# Mutating a nanobody against thioredoxin

The target is thioredoxin from Pseudomonadota: MSEHNAVKTVSDASFESDVLQASQPVLLDFWAQWCAPCKQIAPILEELAQTYQGVQIAKINVEQHPATAARFGVRGIPTLILFKNGAVVEQIVGAPSKAKLEAFLEQHLSL

The starting nanobody, numbered sequentially along its chain, is: QVQLQESGGGLVQPGGSLRLSCAASGSTDGIVMMGWYRQPPGKQREWVATILSSGTINYADSVKGRFAISRDNAKNTVYLQMNDLKPEDTAVYYCNALKDYRFSWGQGTQVTVSS

Predicted starting complex, target first:
């Protein structure tokens, strides 16, 4: 399927169009290849991307794309930031459980 | 746990050069990335250059060809050679380092480019 239910890869160059100008809310995961807790939540995010239709889950590598992390004051990884209508809504710092991520999405995606 | 100290800022005329240094101290084992950022007067902080522990280097488009980042691994120090400086390069320059899933920042050094 060409539906965009998979975790989307974002770059510094694509951030504006992929995240701030997106028609849906975007949950953006700030990560790095060597980061064990980032890798622990990656399969959870892939699963949630298939489960939740009202959000685009995305990721941005902070080593390859450092400008976005600096722009939003990311102090550590993983950090998950929820964007709606071009604005930051809320964030989670660290590697949350699946249950915490589900509760977070359900809290902020109720329309 | 990582302390960063920038130095080398100052007043310079357009077209001039400066070399900034960022010395890392404290628990410096395992730093995976160091970088330079700048905050122009009245503007948001912006990325300038990064160097990974692998040696991979990236620059912002606005400084490519004019700035060069380098690293002395033995000293845990990164440098920013800034050539052909322009008034638009006036900013406080900050160094950061990524270690243990956290970013550490220095206090900054002022660079002023003015005729």
């Amino acid at each position: 399927m060409s539906e965009h239910n998979a975790v989307k890869t974002v770059s510094d160059a694509s951030f504006e169009s992929d995240v701030l100008q997106a028609s849906q809310p975007v949950l953006l995961d700030f990560w790095a290849q060597w980061c064990a807790p980032c890798k622990q939540i990656a399969p959870i995010l892939e699963e949630l991307a298939q489960t939740y239709q009202g959000v685009q889950i995305a990721k941005i590598n902070v080593e390859q794309h450092p400008a976005t992390a600096a722009r939003f004051g990311v102090r550590g990884i993983p950090t998950l930031i929820l964007f709606k209508n071009g604005a930051v809504v809320e964030q989670i710092v660290g590697a949350p459980s699946k249950a915490k991520l589900e509760a977070f999405l359900e809290q902020h995606l109720s329309l | 746990q990582v302390q960063l100290q920038e130095s080398g800022g100052g007043l310079v005329q357009p077209g001039g050069s400066l070399r900034l240094s960022c010395a890392a101290s404290g628990s410096t084992d395992g730093i995976v990335m160091m970088g330079w950022y700048r905050q122009p007067p009245g503007k948001q902080r912006e990325w300038v250059a990064t160097i990974l522990s692998s040696g991979t280097i990236n620059y912002a488009d606005s400084v490519k060809g004019r700035f060069a980042i380098s690293r002395d691994n033995a000293k845990n120090t990164v440098y920013l050679q800034m050539n052909d400086l322009k008034p638009e390069d006036t900013a406080v320059y900050y160094c950061n380092a990524l270690k243990d899933y956290r970013f550490s920042w220095g206090q900054g050094t002022q660079v002023t480019v003015s005729s």

All structures and binding outcomes here are computed predictions, and none is an experimental measurement.

## L52→K

Q: The starting nanobody is the first parent sequence, and its CDR2 residue L52 rests against target E63. Does L52→K affect predicted binding?

A: It seems to: binding weakens sharply, with no reliable pose. Lysine might have paired with the glutamate, but leucine's branched, nonpolar shape may matter more.

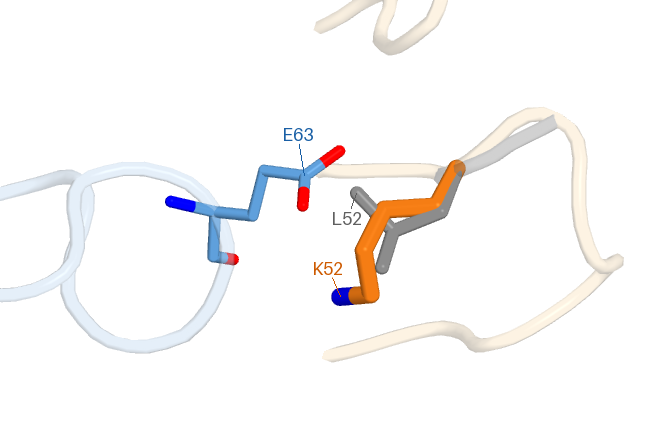
L52→K beside target E63, overlaid on the parent's pose, with the old side chain gray, the new orange and the target blue. In every panel, a dashed line is a polar contact in that particular model; the discussion ignores those that don't recur across predictions.

## M33→W, L52→Y, F103→W

Q: Binder M33 (CDR1) and L52 touch target E63. F103 (CDR3) contacts target V62, V74 and R75, hydrogen-bonding backbone to backbone with R75. Do these mutations improve predicted binding, or are they a liability?

A: They are a serious liability, leaving the placement uncertain. Three larger side chains may crowd the interface.

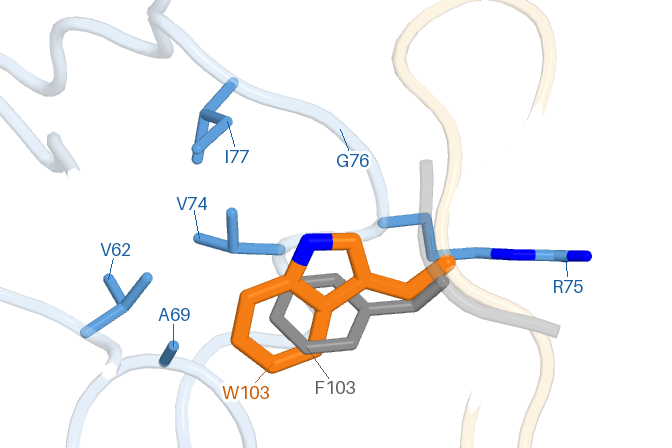
F103→W among target V62, V74 and R75.

## T50→P, Y101→T, F103→L

Q: Binder T50 (CDR2) touches target P66, and F103 lies against the target's V74–R75 loop. Y101 (CDR3) contacts target W34, C35, P37 and I77, with a backbone hydrogen bond to I77. Is this variant a stronger or weaker predicted binder?

A: A much weaker one, without a dependable pose. Losing two rings probably reduces packing, and proline may distort the binder's strand.

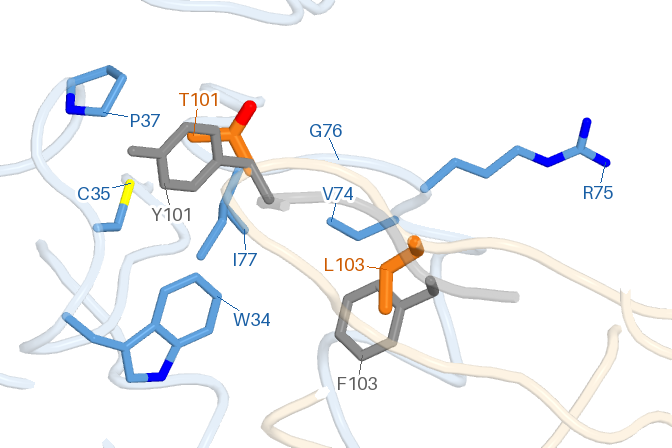
Y101→T and F103→L near target W34, R75 and I77.

## V32→D, Y101→W

Q: Binder V32 (CDR1) and Y101 both touch target W34. Is this variant expected to bind worse?

A: Yes, far worse, and its position is unresolved. Aspartate may be costly to shield from water, or tryptophan too large for tyrosine's space.

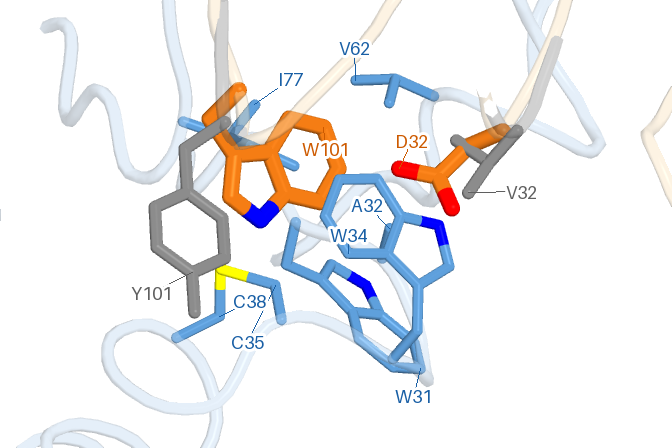
Y101→W and V32→D on the parent's pose, near target W34 and I77.

## L52→Y, Y101→V, F103→Y

Q: These binder positions meet target E63, I77 and R75, respectively. Does mutating them change predicted binding?

A: It appears to: binding drops steeply, and no convincing complex forms. A hydroxyl at binder 103 may lack a partner, though the other mutations could be responsible.

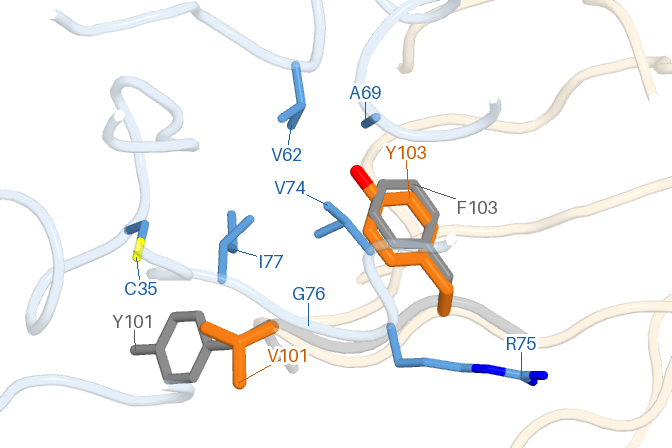
Y101→V and F103→Y on the parent's pose, near target V74 and I77.

## V32→M, F103→D

Q: Binder V32 touches target W34, while F103 nestles against target V62 and V74. Does this pair help or harm predicted binding?

A: It does great harm, and the pose is unreliable. Placing a carboxylate beside two valines is a plausible cause, even with target R75 nearby.

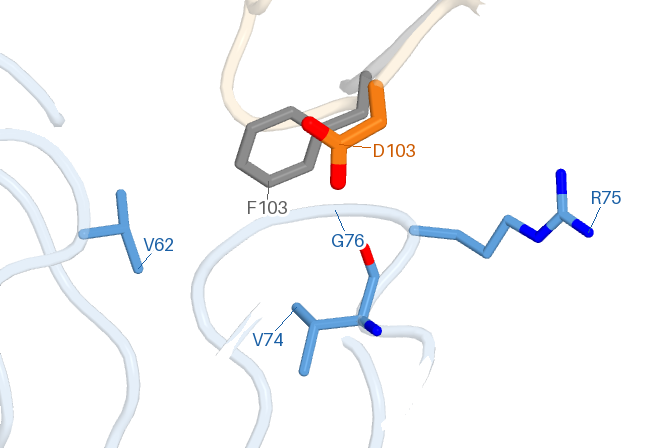
F103→D on the parent's pose, near target V62, V74 and R75.

## L52→H, Y101→F, R102→W

Q: Binder L52 meets target E63, Y101 covers target C35 and I77, and R102 (CDR3) grazes target R75 and G76. Is predicted binding stronger or weaker?

A: Much weaker, with no trustworthy placement. Y101→F is conservative, so the new rings at binder 52 and 102 seem likelier causes.

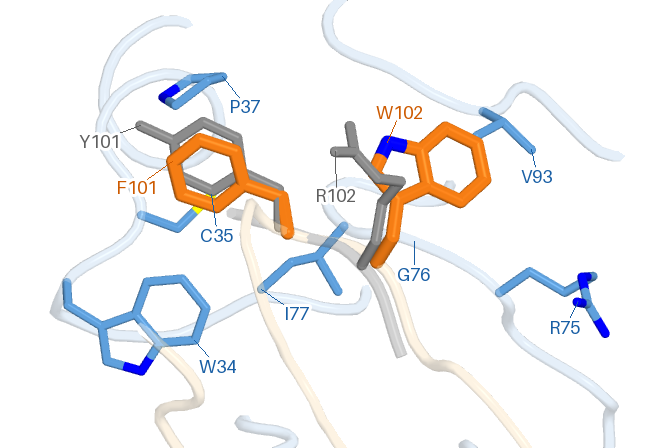
Y101→F and R102→W near target C35, R75 and I77.

## V32→I, L52→Q, L98→F

Q: Binder V32 and L98 (CDR3) contact target W34, and L52 contacts target E63. Will the variant bind worse in the model?

A: Yes, far worse, with an uncertain pose. Added bulk may crowd target W34, or glutamine may replace leucine poorly.

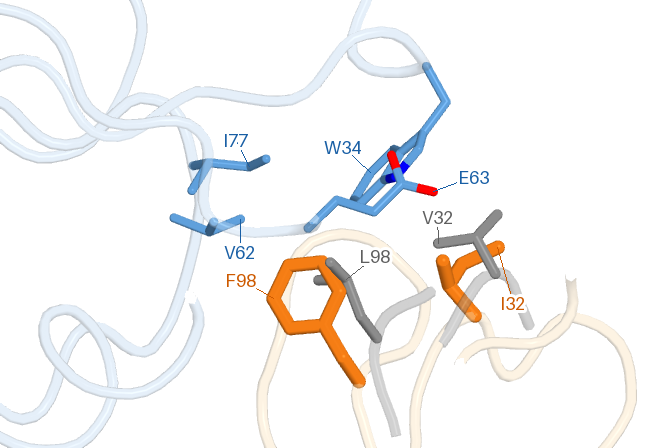
L98→F and V32→I near target W34 and E63.

## V32→W, M33→Y, F103→E

Q: Binder V32 lies against target W34, M33 against target E63, and F103 against target V62 and V74. Do these mutations alter predicted binding?

A: They seem to: binding falls heavily, and no clear pose emerges. Acid again replaces a nonpolar ring, and the enlarged CDR1 may also clash.

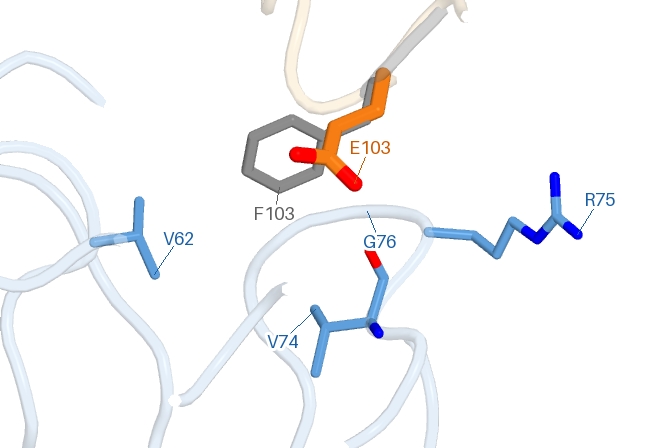
F103→E on the parent's pose, near target V62, V74 and R75.

## D29→S, N58→T

Q: Neither binder D29 (CDR1) nor N58 (CDR2) keeps steady contact with the target. Are these mutations a predicted benefit or a liability?

A: A benefit, and this variant becomes the parent sequence. Neither new residue makes steady contact, and binder T50 loosens against target P66, so the contacts do not explain the gain.

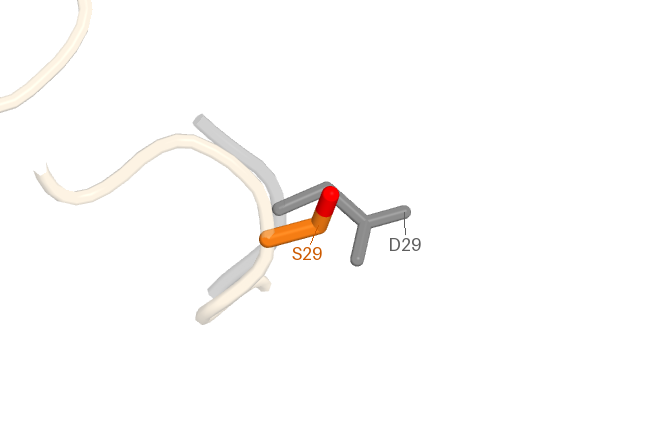
D29→S, with no target residue close enough to draw.

## V32→P, Y101→V, R102→Y

Q: Binder V32 touches target W34, Y101 spans target W34, C35, P37 and I77, and R102 brushes target R75 and G76. Is this a stronger or weaker predicted binder than the parent sequence?

A: Neither; it is roughly equivalent, so the parent sequence stays. Binder P32 still touches target W34, and Y102 remains peripheral. V101 loses target W34 but keeps its other contacts and backbone hydrogen bond. Binder M33 gains target V62 and P66, and L98 gains target I77, perhaps compensating for the missing ring.

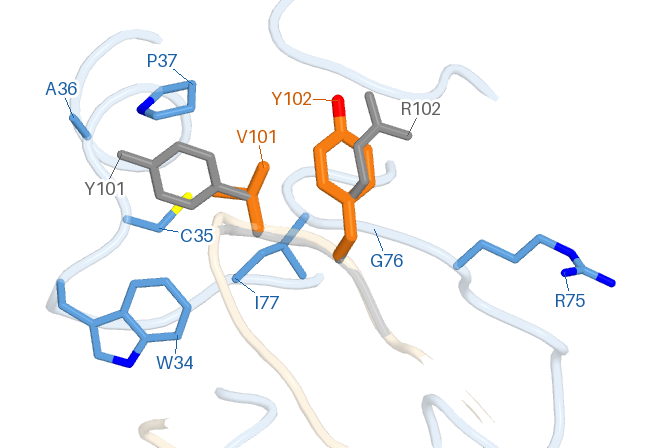
Y101→V and R102→Y near target C35, R75 and I77.

## T50→A, R102→Y

Q: Binder T50 only skims target P66, as R102 does target R75 and G76. Is this variant expected to bind worse?

A: Yes, far worse, with no dependable pose. R102→Y was tolerated in the previous combination, which casts suspicion on T50→A. Threonine may support neighboring binder side chains.

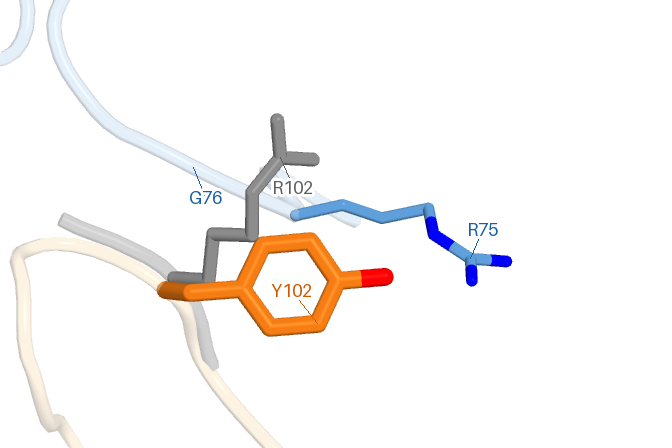
R102→Y on the parent's pose, near target R75 and G76.

## V32→F, T50→D, L98→Y

Q: Binder V32 and L98 lean on target W34, and T50 grazes target P66. Does this combination affect predicted binding?

A: It seems to: binding weakens greatly, and the placement is doubtful. Two added rings may overfill the space around target W34, while aspartate probably suits target P66 poorly.

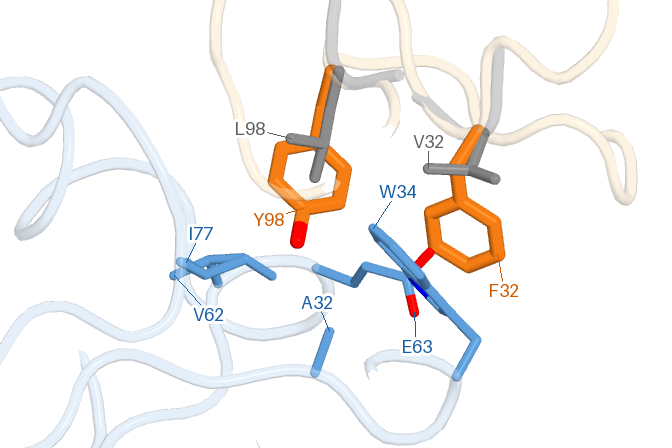
L98→Y and V32→F on the parent's pose, near target W34.

## V32→F, Y101→L, F103→L

Q: Binder V32 meets target W34, while Y101 and F103 hydrogen-bond to the backbone of target I77 and R75. Do these mutations aid predicted binding or hinder it?

A: They hinder it severely, leaving no reliable pose. Binder 101 can do without a ring in some settings, so F103→L or V32→F may matter more.

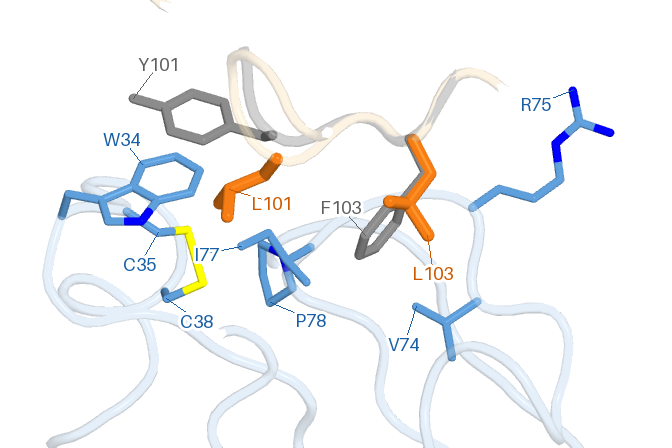
Y101→L and F103→L on the parent's pose, near target V74 and I77.

## T28→V, K99→A, R102→L

Q: Binder T28 (CDR1) and K99 (CDR3) make no lasting target contact, and R102 grazes target R75 and G76. Is predicted binding stronger or weaker?

A: Stronger, and all three mutations enter the parent sequence. Binder V28 and A99 make no steady contact, L102 remains peripheral, and framework W105 now reaches target A70. Removing two positive charges may ease repulsion from target R75, although no mutation is isolated.

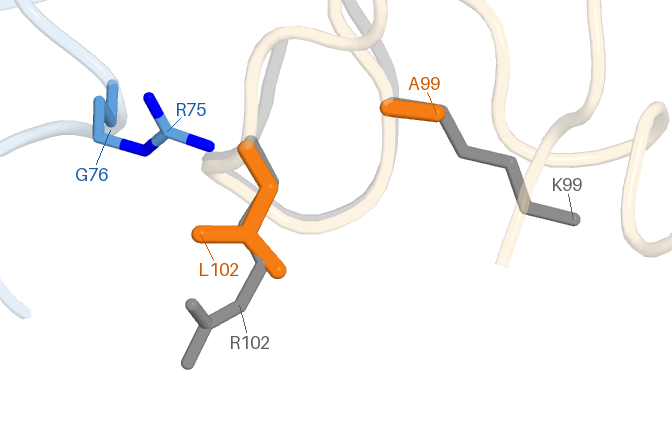
R102→L and K99→A, with target R75 and G76.

## V32→R

Q: Binder V32 sits against target W34. Is the V32→R variant predicted to bind worse?

A: No, better, and it becomes the parent sequence. Binder R32 keeps the contact with target W34, and this gain belongs to one mutation. Arginine's long chain and flat, charged tip may suit the tryptophan ring, although the contacts do not establish a cation–π interaction.

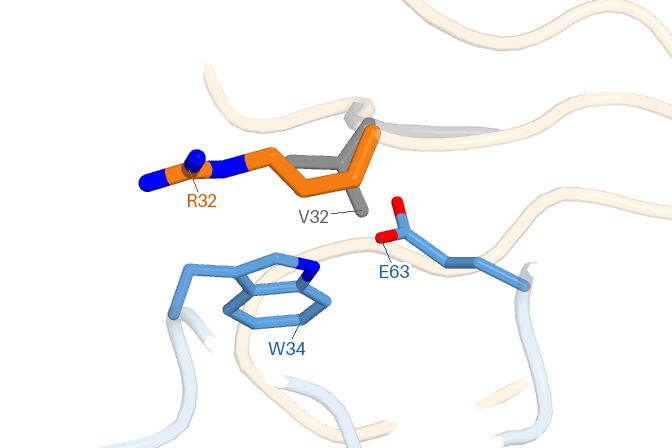
V32→R near target W34 and E63.

## L52→M, L98→T, Y101→D

Q: Binder L52 touches target E63, L98 touches target W34, and Y101 covers target W34, C35, P37 and I77. Does predicted binding change?

A: It appears to: binding declines steeply, with no settled pose. Threonine and aspartate probably offer too little nonpolar surface to this hydrophobic patch.

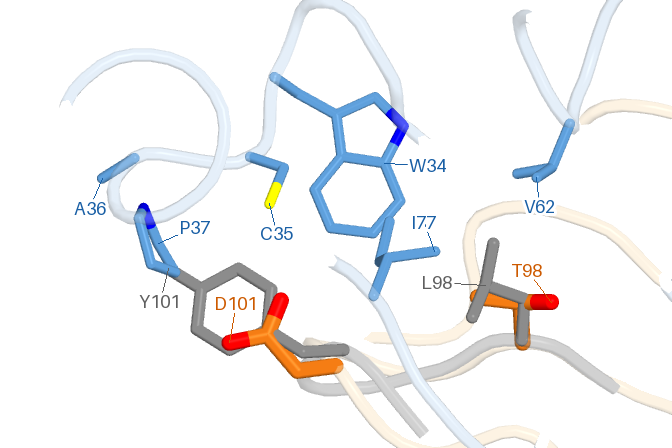
Y101→D and L98→T on the parent's pose, near target W34 and I77.

## M33→W, T50→V, Y101→V

Q: Binder M33 contacts target V62 and E63, T50 brushes target P66, and Y101 spans target W34, C35, P37 and I77. Are these mutations a predicted improvement or a liability?

A: A major liability, and the pose shifts. Binder W33 trades target E63 for P66, A69 and A70, while V50 presses on target P66. V101 loses target W34 but retains its backbone hydrogen bond.

Binder Y37 moves its hydrogen bond from the backbone of target P66 to A70. Binder W47 leaves target P66 for A70 and R71, and F103 loses target V62. Since Y101→V was tolerated in another combination, the bulky W33 may be levering the binder out of place. New contacts need not mean a better fit.

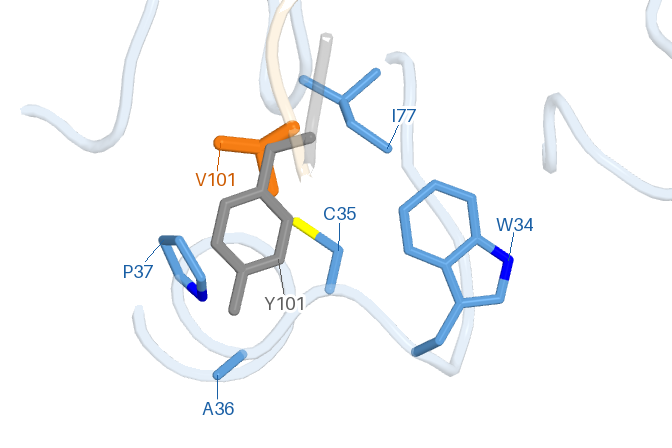
Y101→V near target W34, C35, P37 and I77.

## What this target wants

The best design carries T28→V, D29→S, V32→R, N58→T, K99→A and R102→L. It has a confidently modelled interface and is predicted to bind far better than the start.

Its sequence is: QVQLQESGGGLVQPGGSLRLSCAASGSVSGIRMMGWYRQPPGKQREWVATILSSGTITYADSVKGRFAISRDNAKNTVYLQMNDLKPEDTAVYYCNALADYLFSWGQGTQVTVSS

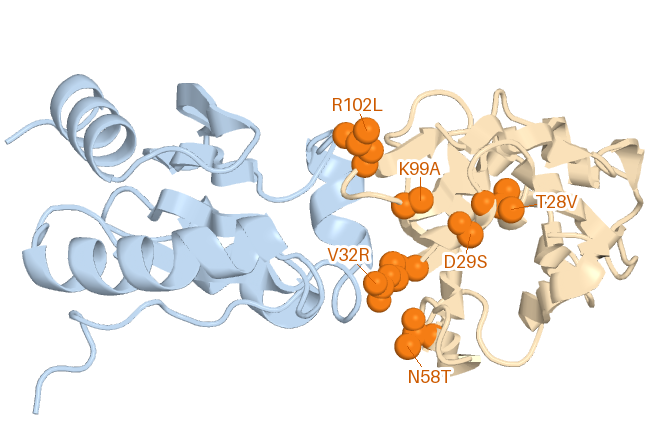
The final complex, with the target pale blue, the binder pale orange and the mutated side chains as orange spheres.

The predictions favor a CDR3 that hydrogen-bonds to the backbone of target I77 and R75 through binder Y101 and F103. Position 101 suits a largely nonpolar side chain against target C35, P37 and I77, with tyrosine also reaching W34. Position 103 suits phenylalanine against target V62, A69 and V74. Every variant replacing it fares much worse, though always alongside other mutations.

Around target W34, the predictions favor binder R32 and L98. Near target E63, they favor keeping binder M33 and L52. Aromatic framework residues Y37, W47 and W105 cover the target helix bearing P66, A67 and A70, with Y37 hydrogen-bonding to the P66 backbone. Binder T50 is best retained despite its light contact.

The modelled results argue against lysine at binder 52 and, less directly, against rings at 32, 33, 52 or 98 and acids at 32, 50, 101 or 103. They favor preserving the central packing and making changes at its edges, such as arginine at 32 and uncharged residues at 29, 99 and 102.